Redesigning a nanobody against oyster glutathione peroxidase

The target is a glutathione peroxidase from the Pacific oyster, Crassostrea gigas, and the sequence used here may be just one domain of it. The site centres on an exposed strand, flanked by a helix bearing leucines and glutamates and by a loop rich in charged residues.

Target sequence: MTADVYTNISRPVATASKAVRFTYQYHQLNAYVGEDSHLRVMGFPCNQFGHQEPADNATELFNGLKYVRPGSDFVPTFDIMGIGDVNGEKESFVYTYLKERCRLPDEAKFNPHESFWKTFKIRDVVWNFEKFLVDSNGVPVLRFLSTVEPMDILKISKLLLNDPSCNSCLETELKILESKYPKK

Starting nanobody: EVQLVESGGGLVQPGGSLTLSCAASGSTFGIIDMAWYRQAPGKKRELVAGISRGGNTNYMDSVKGRFTISRDNAKNSVYLQMNSLRAEDTAVYYCTATKAFASYTIMRNYWGQGTLVTVSS

Computed backbone of the complex, before any changes:
């Protein structure tokens, strides 16, 4: 039995940009998987957000994590998948699956680009470090925007591991989390 | 918690029509999107149609012009009018609702048990 987090992660970059806003979450992803061997993270490096250039190789990715951002000899202890797209014509089949089964409503849509972005693909991933929580049956049950921290998701994941059928337990914990995130 | 109950499935001839209904009950405050999915035997579950709280709709290409999704926000209900039915529309149809938490930073999907639609002569 597993509780898996699927998250698109930023490629490490030397320049200041909005893409680096959530790189502190790399440490929390390590802590998350360290809590229980049934907790897994599948990290998908993606160049589609706040990044100028297409994919780097695996060596460059790991060196960037270690020496640049988050730096300080950081080594990820969660799984890192191949670099790829999460939106658009070449999007990974994994992300097509997740997005179709765990939609982002219109009210949550945000596009930081200057161009107007209005398509039926508005359910697309909108920034780095979005998370999909997938239960042991491979079903995406929750979607979290970038600001929701892995350590807060950890509480939800432990409920899924211990009592996967308790819908009211999950909703109670989600309501507790509301106090940690600002109202609009 | 949210509970979803589908109704309206059944056996229908090609070219016929059906209306599916789904009512949400329980802690329905915060439901924003509702949708219909379907799953044919041996196939993956696919989105058929969705509708936002504000009435914005989306449809898979193969059902555009034949299916119409609508919702009644006061009753927390969603409907799927299915016209010009074809054999390939045979599937179990699932109602879904998306509930938002933490100022729309967390979304949870709820699923009904499904209702069978069979299109055959």
């Amino acid at each position: 039995m597993t509780a898996d987090v699927y998250t698109n992660i930023s490629r490490p970059v030397a320049t200041a940009s909005k893409a680096v806003r959530f790189t502190y979450q790399y440490h929390q992803l390590n802590a998350y998987v360290g809590e229980d061997s049934h907790l897994r993270v599948m990290g998908f490096p993606c160049n589609q957000f706040g990044h100028q250039e297409p994919a780097d190789n695996a060596t460059e990715l790991f060196n960037g994590l270690k020496y640049v951002r988050p730096g300080s000899d950081f080594v990820p202890t969660f799984d890192i998948m191949g670099i790829g797209d999460v939106n658009g014509e070449k999007e990974s089949f994994v992300y097509t699956y997740l997005k179709e089964r765990c939609r982002l409503p219109d009210e949550a849509k945000f596009n930081p680009h200057e161009s107007f972005w209005k398509t039926f693909k508005i359910r697309d991933v909108v920034w780095n470090f979005e998370k999909f929580l997938v239960d042991s049956n491979g079903v995406p049950v929750l979607r979290f925007l970038s600001t929701v921290e892995p350590m807060d998701i950890l509480k939800i994941s432990k409920l899924l591991l211990n009592d996967p059928s308790c819908n009211s337990c999950l909703e109670t914990e989600l309501k507790i989390l509301e106090s940690k995130y600002p109202k609009k | 918690e949210v509970q979803l109950v589908e109704s309206g499935g059944g056996l229908v001839q090609p070219g016929g029509s059906l209306t599916l209904s789904c009512a949400a009950s329980g802690s329905t405050f915060g439901i924003i999107d509702m949708a219909w999915y379907r799953q044919a035997p041996g196939k993956k579950r696919e989105l058929v149609a969705g509708i936002s709280r504000g009435g914005n709709t989306n449809y898979m290409d193969s059902v555009k012009g034949r299916f119409t999704i609508s919702r009644d926000n006061a009753k927390n209900s969603v409907y799927l009018q299915m016209n010009s039915l074809r054999a390939e529309d045979t599937a179990v149809y699932y109602c879904t609702a998306t509930k938002a938490f933490a100022s729309y930073t967390i979304m949870r999907n709820y699923w009904g048990q499904g209702t069978l639609v069979t299109v055959s002569s």

All structures and changes in binding described here come from computer predictions, with nothing measured at the bench. Residues are numbered sequentially along each chain, without an antibody numbering scheme.

In the starting model, the nanobody's third binding loop, CDR3, runs along the strand and forms backbone hydrogen bonds with target Arg143 and Leu145, while several of its side chains reach the helix. CDR1 and CDR2 meet the loop around target Arg103. Each variant is built on and compared with the best design so far, called the reference. All replacements are in the nanobody, and target residues are labelled as such.

The first variant is Phe101→Trp + Thr105→Val, both in CDR3. Phe101 lies against target Glu171, Leu174 and Glu178 on the helix, and Thr105 pairs its backbone with target Leu145. Predicted binding is reduced. No reliable pose emerges, so there are no new contacts to inspect. Tryptophan may be too bulky for this spot, but its effect cannot be separated from that of the valine.

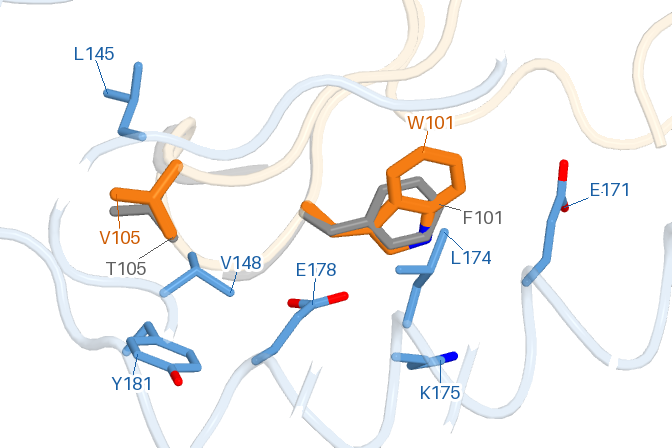
Phe101→Trp + Thr105→Val, with old side chains in gray, new ones in orange and target residues, including Leu145, Leu174 and Glu178, in blue. Dashes in these pictures mark polar contacts in a single prediction; the description keeps to bonds found in a majority of the models.

Lys99→Arg + Asn109→Leu changes both ends of CDR3. Lys99 forms a salt bridge with target Glu171 while sitting near the like-charged target Lys175, and Asn109 hydrogen bonds to the backbone of target Arg101. Predicted affinity increases, and this variant becomes the reference. Leu109 rests against target Val141 and pairs backbones with it, extending the pairing along the strand. Arg99 only grazes target Glu171, which gains a salt bridge to nanobody Arg108. The longer pairing and added nonpolar contact are a plausible cause, though either replacement could contribute.

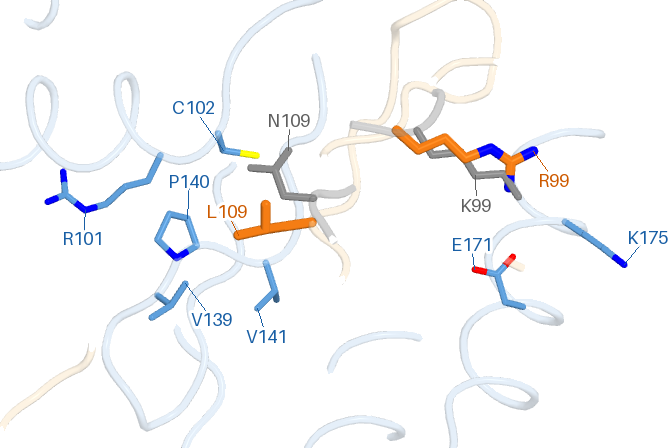
Lys99→Arg + Asn109→Leu, shown with target Arg101, Val141, Glu171 and Lys175.

Next comes Ala102→Ile + Tyr104→Leu, in the middle of CDR3. Ala102 touches target Glu178 and Tyr181, and Tyr104 leans on target Pro105. The predicted effect is strongly negative. The complex cannot be modelled with confidence, which leaves the cause open. A branched isoleucine could crowd the end of the helix, or leucine could be a poor substitute for the broad tyrosine ring.

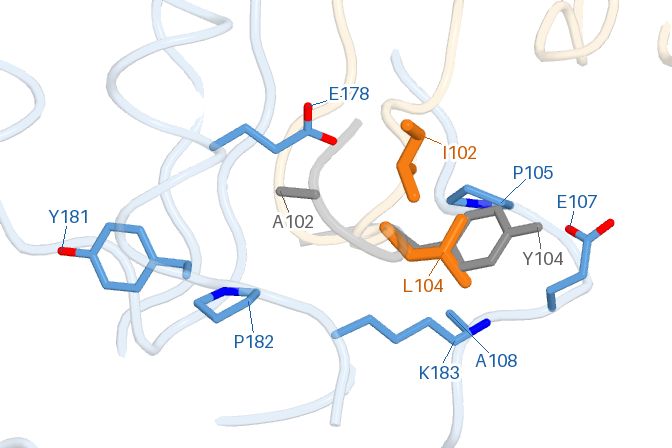
Ala102→Ile + Tyr104→Leu, shown with target Pro105, Glu178 and Tyr181.

Gly50→Trp + Met107→Trp + Leu109→Trp introduces large aromatic rings. Gly50 in CDR2 scarcely reaches target Arg103, Met107 contacts target Leu104 and Arg143, and Leu109 sits on target Val141. The combination is predicted to impair binding. Yet every tryptophan finds something to touch: Trp50 meets target Arg103, Trp107 adds target Pro105 and Leu145, and Trp109 adds target Arg101 and Cys102. Meanwhile, nanobody Ala102 loses its packing against target Glu178 and Tyr181. The extra bulk may shift CDR3, so that more contact need not mean a better fit.

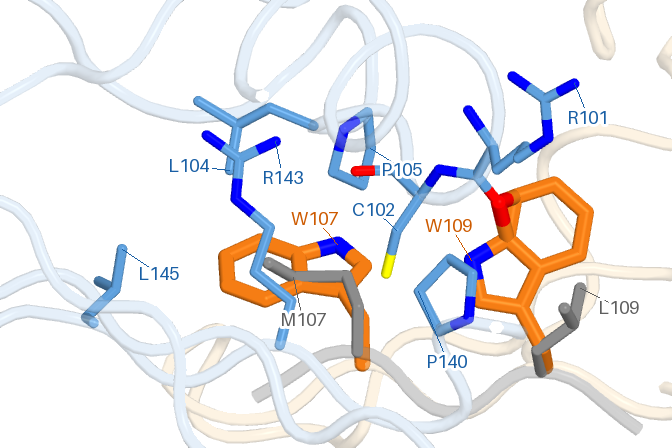
Met107→Trp + Leu109→Trp, shown with target Arg101, Cys102, Pro105 and Arg143.

In CDR2, Ser52→Asp + Thr57→Tyr alters a serine that brushes target Arg103 and a threonine with no consistent target contact. Predicted affinity decreases. Tyr57 finds no steady partner either, while Asp52 lands near target Asp106. Repulsion between these negative charges is a reasonable explanation, although some CDR3 contacts also disappear.

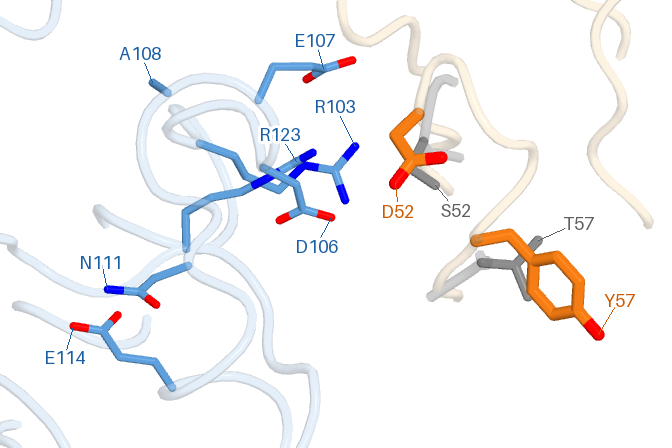
Ser52→Asp + Thr57→Tyr, shown with target Arg103, Asp106 and Glu107.

Asn56→Tyr + Ile106→Trp combines changes in CDR2 and CDR3. Asn56 has no stable contact in the reference, whereas Ile106 nestles against target Phe144 and Leu177, between strand and helix. Predicted binding is greatly reduced, and the nanobody's placement becomes uncertain. A hydrophobic space that suits isoleucine may be too tight for tryptophan, though the tyrosine could share the blame.

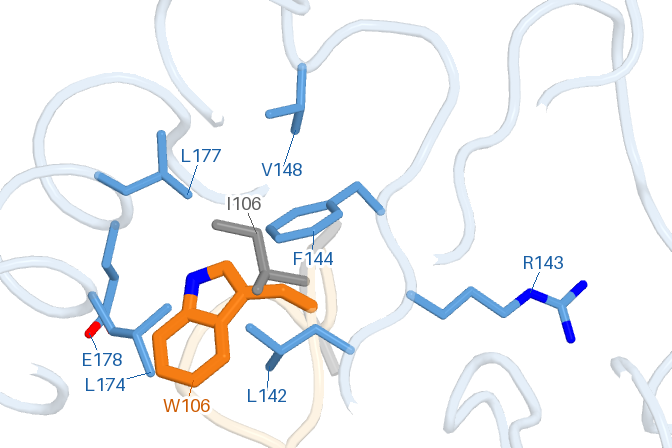
Ile106→Trp, shown with target Phe144, Val148, Leu174 and Leu177.

In Asp33→Glu + Arg53→Tyr, the CDR1 residue Asp33 starts out in a salt bridge with target Arg103, and Arg53 in CDR2 lightly touches target Glu107. Predicted affinity decreases sharply. There is no dependable structure to show why. Glutamate keeps the charge but adds a carbon, so length may matter at position 33. Removing a positive charge beside an acidic stretch of the target could also be costly.

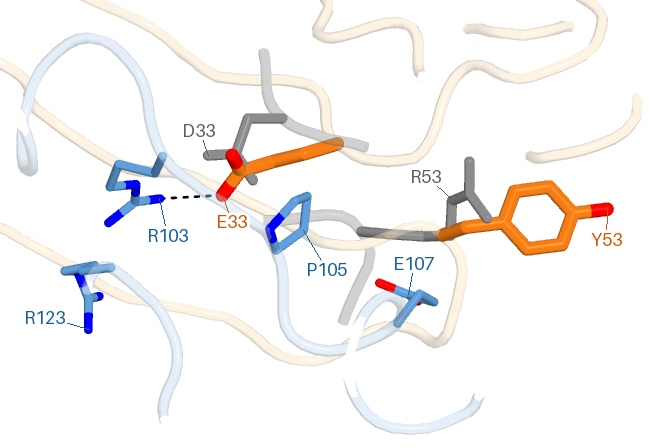
Asp33→Glu + Arg53→Tyr, shown with target Arg103, Pro105 and Glu107.

Met107→Leu + Arg108→Leu returns to the paired stretch of CDR3. Met107 lies against target Leu104 and Arg143. Arg108 stretches over target Leu142, Leu170 and Leu174, hydrogen bonds to target Asn167 and forms a salt bridge with target Glu171. Predicted binding is essentially unchanged, and the reference stays. Leu107 keeps the methionine's contacts, including its backbone bond. Leu108 gives up the polar interactions but touches target Val141, Leu142 and Leu174, suggesting that nonpolar contact and backbone pairing do much of the work here.

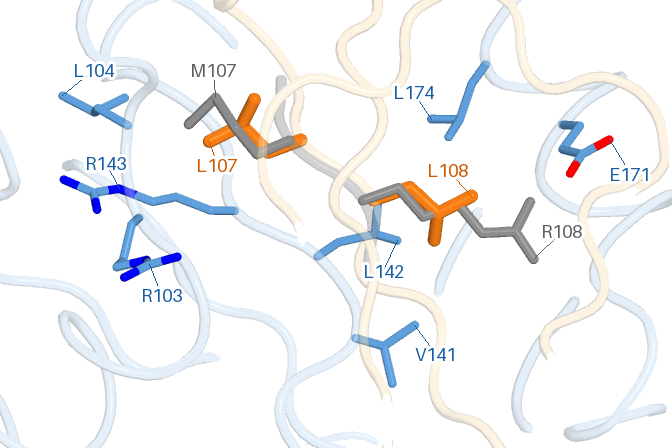
Met107→Leu + Arg108→Leu, shown with target Leu104, Leu142, Arg143 and Glu171.

Ile106→Val + Leu109→Asn shortens the side chain facing target Phe144 and Leu177, and restores the original asparagine where leucine meets target Val141. The predicted effect is large and negative, with no trustworthy pose. This fits the earlier hint that Leu109 is useful, but valine may also leave the hydrophobic space at position 106 underfilled.

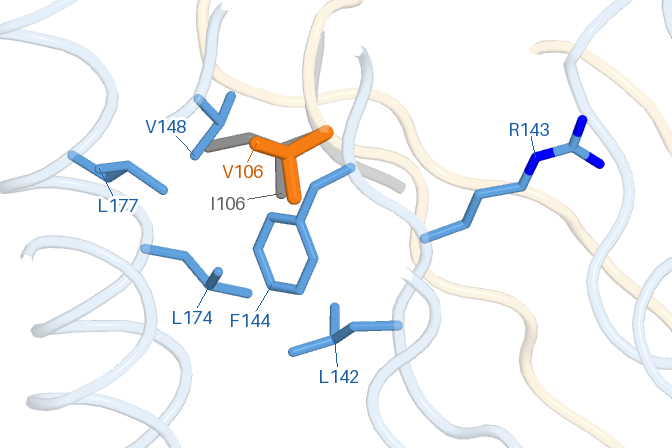
Ile106→Val, shown with target Leu142, Phe144 and Leu177.

Ile32→Thr + Ser103→Gly + Thr105→Leu spans CDR1 and CDR3. Ile32 touches target Pro105, Ser103 touches target Pro182, and Thr105 contacts target Leu145 and Pro182. Predicted binding is greatly improved, and all three replacements enter the reference. Thr32 stays on target Pro105. Leu105 keeps the backbone bond to target Leu145 and reaches target Lys184, while Gly103 makes little contact itself. Nearby, nanobody Ala102 gains a backbone bond with target Lys184, and nanobody Tyr104 settles against target Leu145. Glycine may let the loop turn more easily while leucine supplies more nonpolar surface, but their shares are unknown.

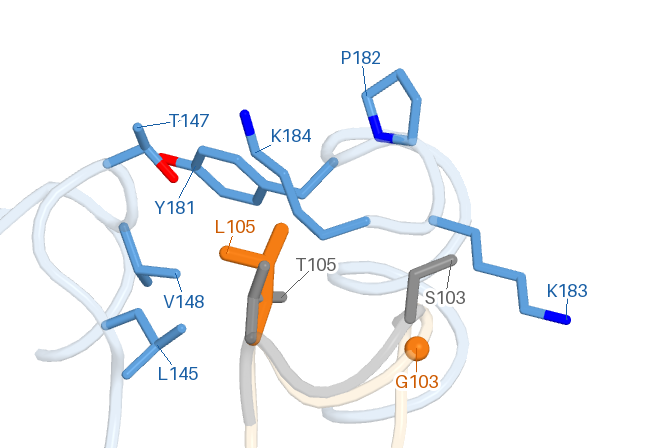
Ser103→Gly + Thr105→Leu, shown with target Leu145, Pro182 and Lys184.

Arg99→Tyr + Ala102→Thr follows. In the current reference, Arg99 forms a salt bridge with target Glu171, and Ala102 bonds through its backbone to target Glu178 and Lys184. This pair is predicted to impair binding. Tyr99 makes no lasting contact. Thr102 adds a hydrogen bond to target Glu178 and touches target Lys183, but loses the bond to target Lys184. The new interactions probably fail to repay the lost salt bridge and backbone bond.

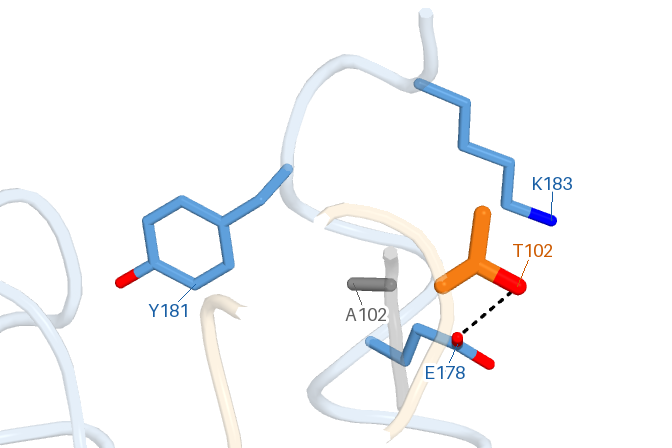
Ala102→Thr, shown with target Glu178, Tyr181 and Lys183.

Asp33→Asn + Phe101→Tyr removes the charge paired with target Arg103 and adds a hydroxyl to the ring lying on target Glu171, Leu174 and Glu178. The predicted effect is positive, making this the new reference. Asn33 hydrogen bonds to the backbone of target Arg103 and Leu104. Tyr101 keeps the ring's contacts, adds target Lys175 and hydrogen bonds to target Glu171. Both replacements offer a new hydrogen bond donor with little change in shape, which may be why the salt bridge can be spared.

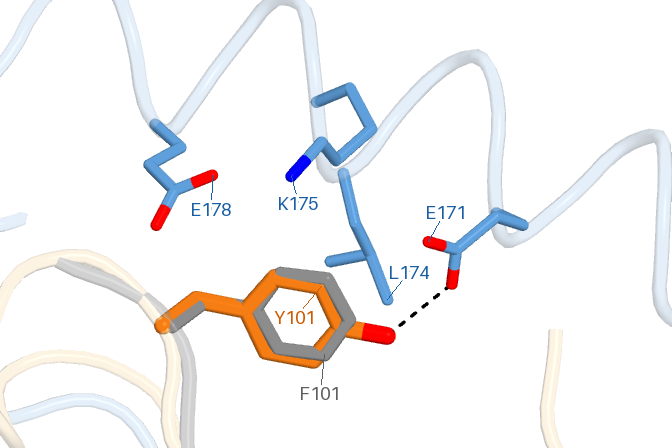
Phe101→Tyr, shown with target Glu171, Leu174, Lys175 and Glu178.

Asn58→Asp + Ala102→Gly changes a CDR2 residue that hydrogen bonds to target Arg103, along with the alanine whose backbone holds target Glu178 and Lys184. Predicted affinity increases, and both replacements are carried forward. Asp58 forms a salt bridge with target Arg103, giving it a charged partner again, and Gly102 preserves the backbone bonds. The charge pair is a likely contributor. Glycine may help too, since the variants with larger residues at position 102 fare worse.

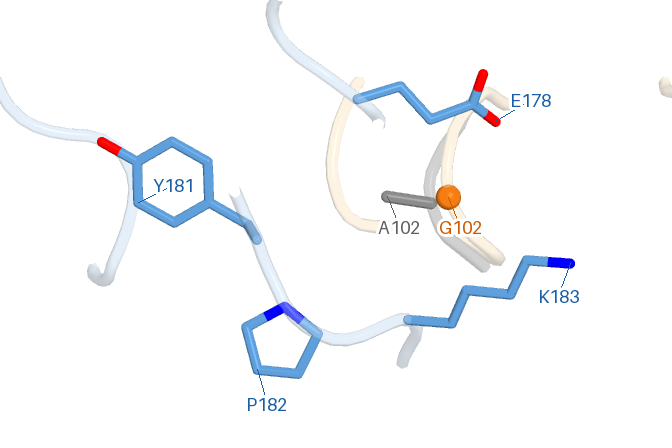
Ala102→Gly, shown with target Glu178, Tyr181, Pro182 and Lys183.

With Asn33→Gln + Tyr110→Phe, the amide bonded to the backbone of target Leu104 grows longer, and a CDR3 tyrosine at the fringe of target Glu171 loses its hydroxyl. Predicted binding is markedly reduced. Gln33 loses the hydrogen bond and only skims the target loop, and Phe110 has no steady contact. Together with the glutamate variant, this suggests that position 33 needs a short side chain, though neither variant tests it alone.

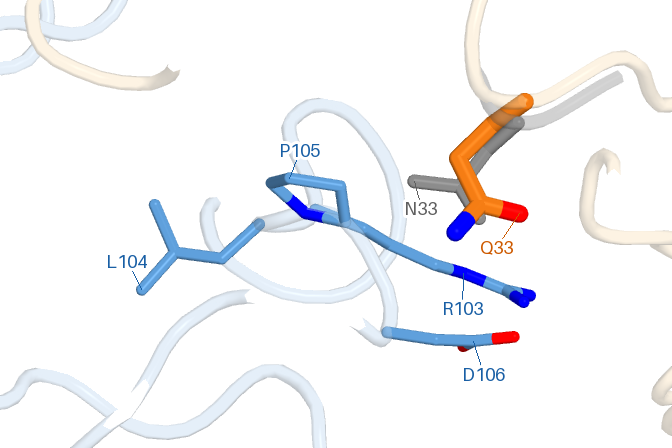
Asn33→Gln, shown with target Arg103, Leu104, Pro105 and Asp106.

Gly54→Asn + Tyr104→Pro + Tyr110→Phe involves CDR2 and CDR3. The Gly54 backbone bonds to target Asp106, and Tyr110 grazes target Glu171. Tyr104 sits among target Pro105, Ala108, Leu145 and Lys184 and hydrogen bonds to the backbone of target Lys109. Predicted affinity decreases steeply. Asn54 touches target Asp106 without the bond, Phe110 remains marginal, and Pro104 makes only faint contacts. Nanobody Gly102 also loses its bond to target Glu178. Proline is the likeliest cause, since it removes the aromatic ring and constrains the backbone, but Phe110 appears in both this variant and the previous one and cannot be cleared.

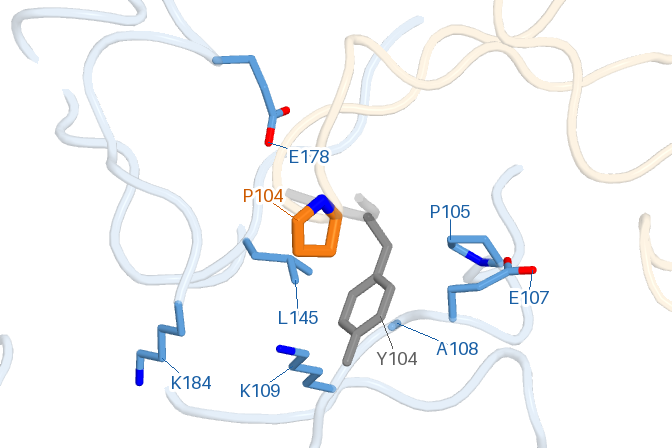
Tyr104→Pro, shown with target Pro105, Ala108, Lys109, Leu145 and Lys184.

The best design overall is the reference reached with Asn58→Asp + Ala102→Gly. It also carries Thr32, Asn33, Arg99, Tyr101, Gly103, Leu105 and Leu109 from earlier variants. Its interface is modelled with confidence, and its predicted binding is greatly improved over the start.

Best design: EVQLVESGGGLVQPGGSLTLSCAASGSTFGITNMAWYRQAPGKKRELVAGISRGGNTDYMDSVKGRFTISRDNAKNSVYLQMNSLRAEDTAVYYCTATRAYGGYLIMRLYWGQGTLVTVSS

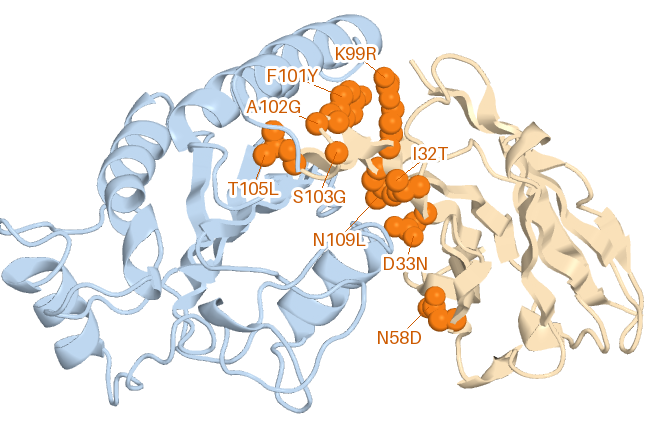
The whole final complex, with the target in pale blue, the nanobody in pale orange and side chains that differ from the start as orange spheres.

Because replacements are always made in groups, preferences at single positions remain inferences. The predictions favor a CDR3 whose backbone at positions 105, 107 and 109 pairs with target Leu145, Arg143 and Val141. Along that stretch they favor medium-sized hydrophobic side chains: leucine at 105 and 109, and isoleucine at 106 against target Phe144 and Leu177. Positions 107 and 108 accept leucines about as well as methionine and arginine. Tyrosines at 101 and 104 combine ring contacts with hydrogen bonds, glycines suit the turn between them, and arginine at 99 complements target Glu171. Facing the target loop, the predictions favor a short amide at 33 for the backbone of target Leu104 and an aspartate at 58 for target Arg103.

The predictions argue against tryptophans at the CDR3 positions tried, branched residues at 102, longer side chains at 33, giving up the tyrosine at 104, changing the size of the isoleucine at 106, and placing a negative charge at 52 beside target Asp106.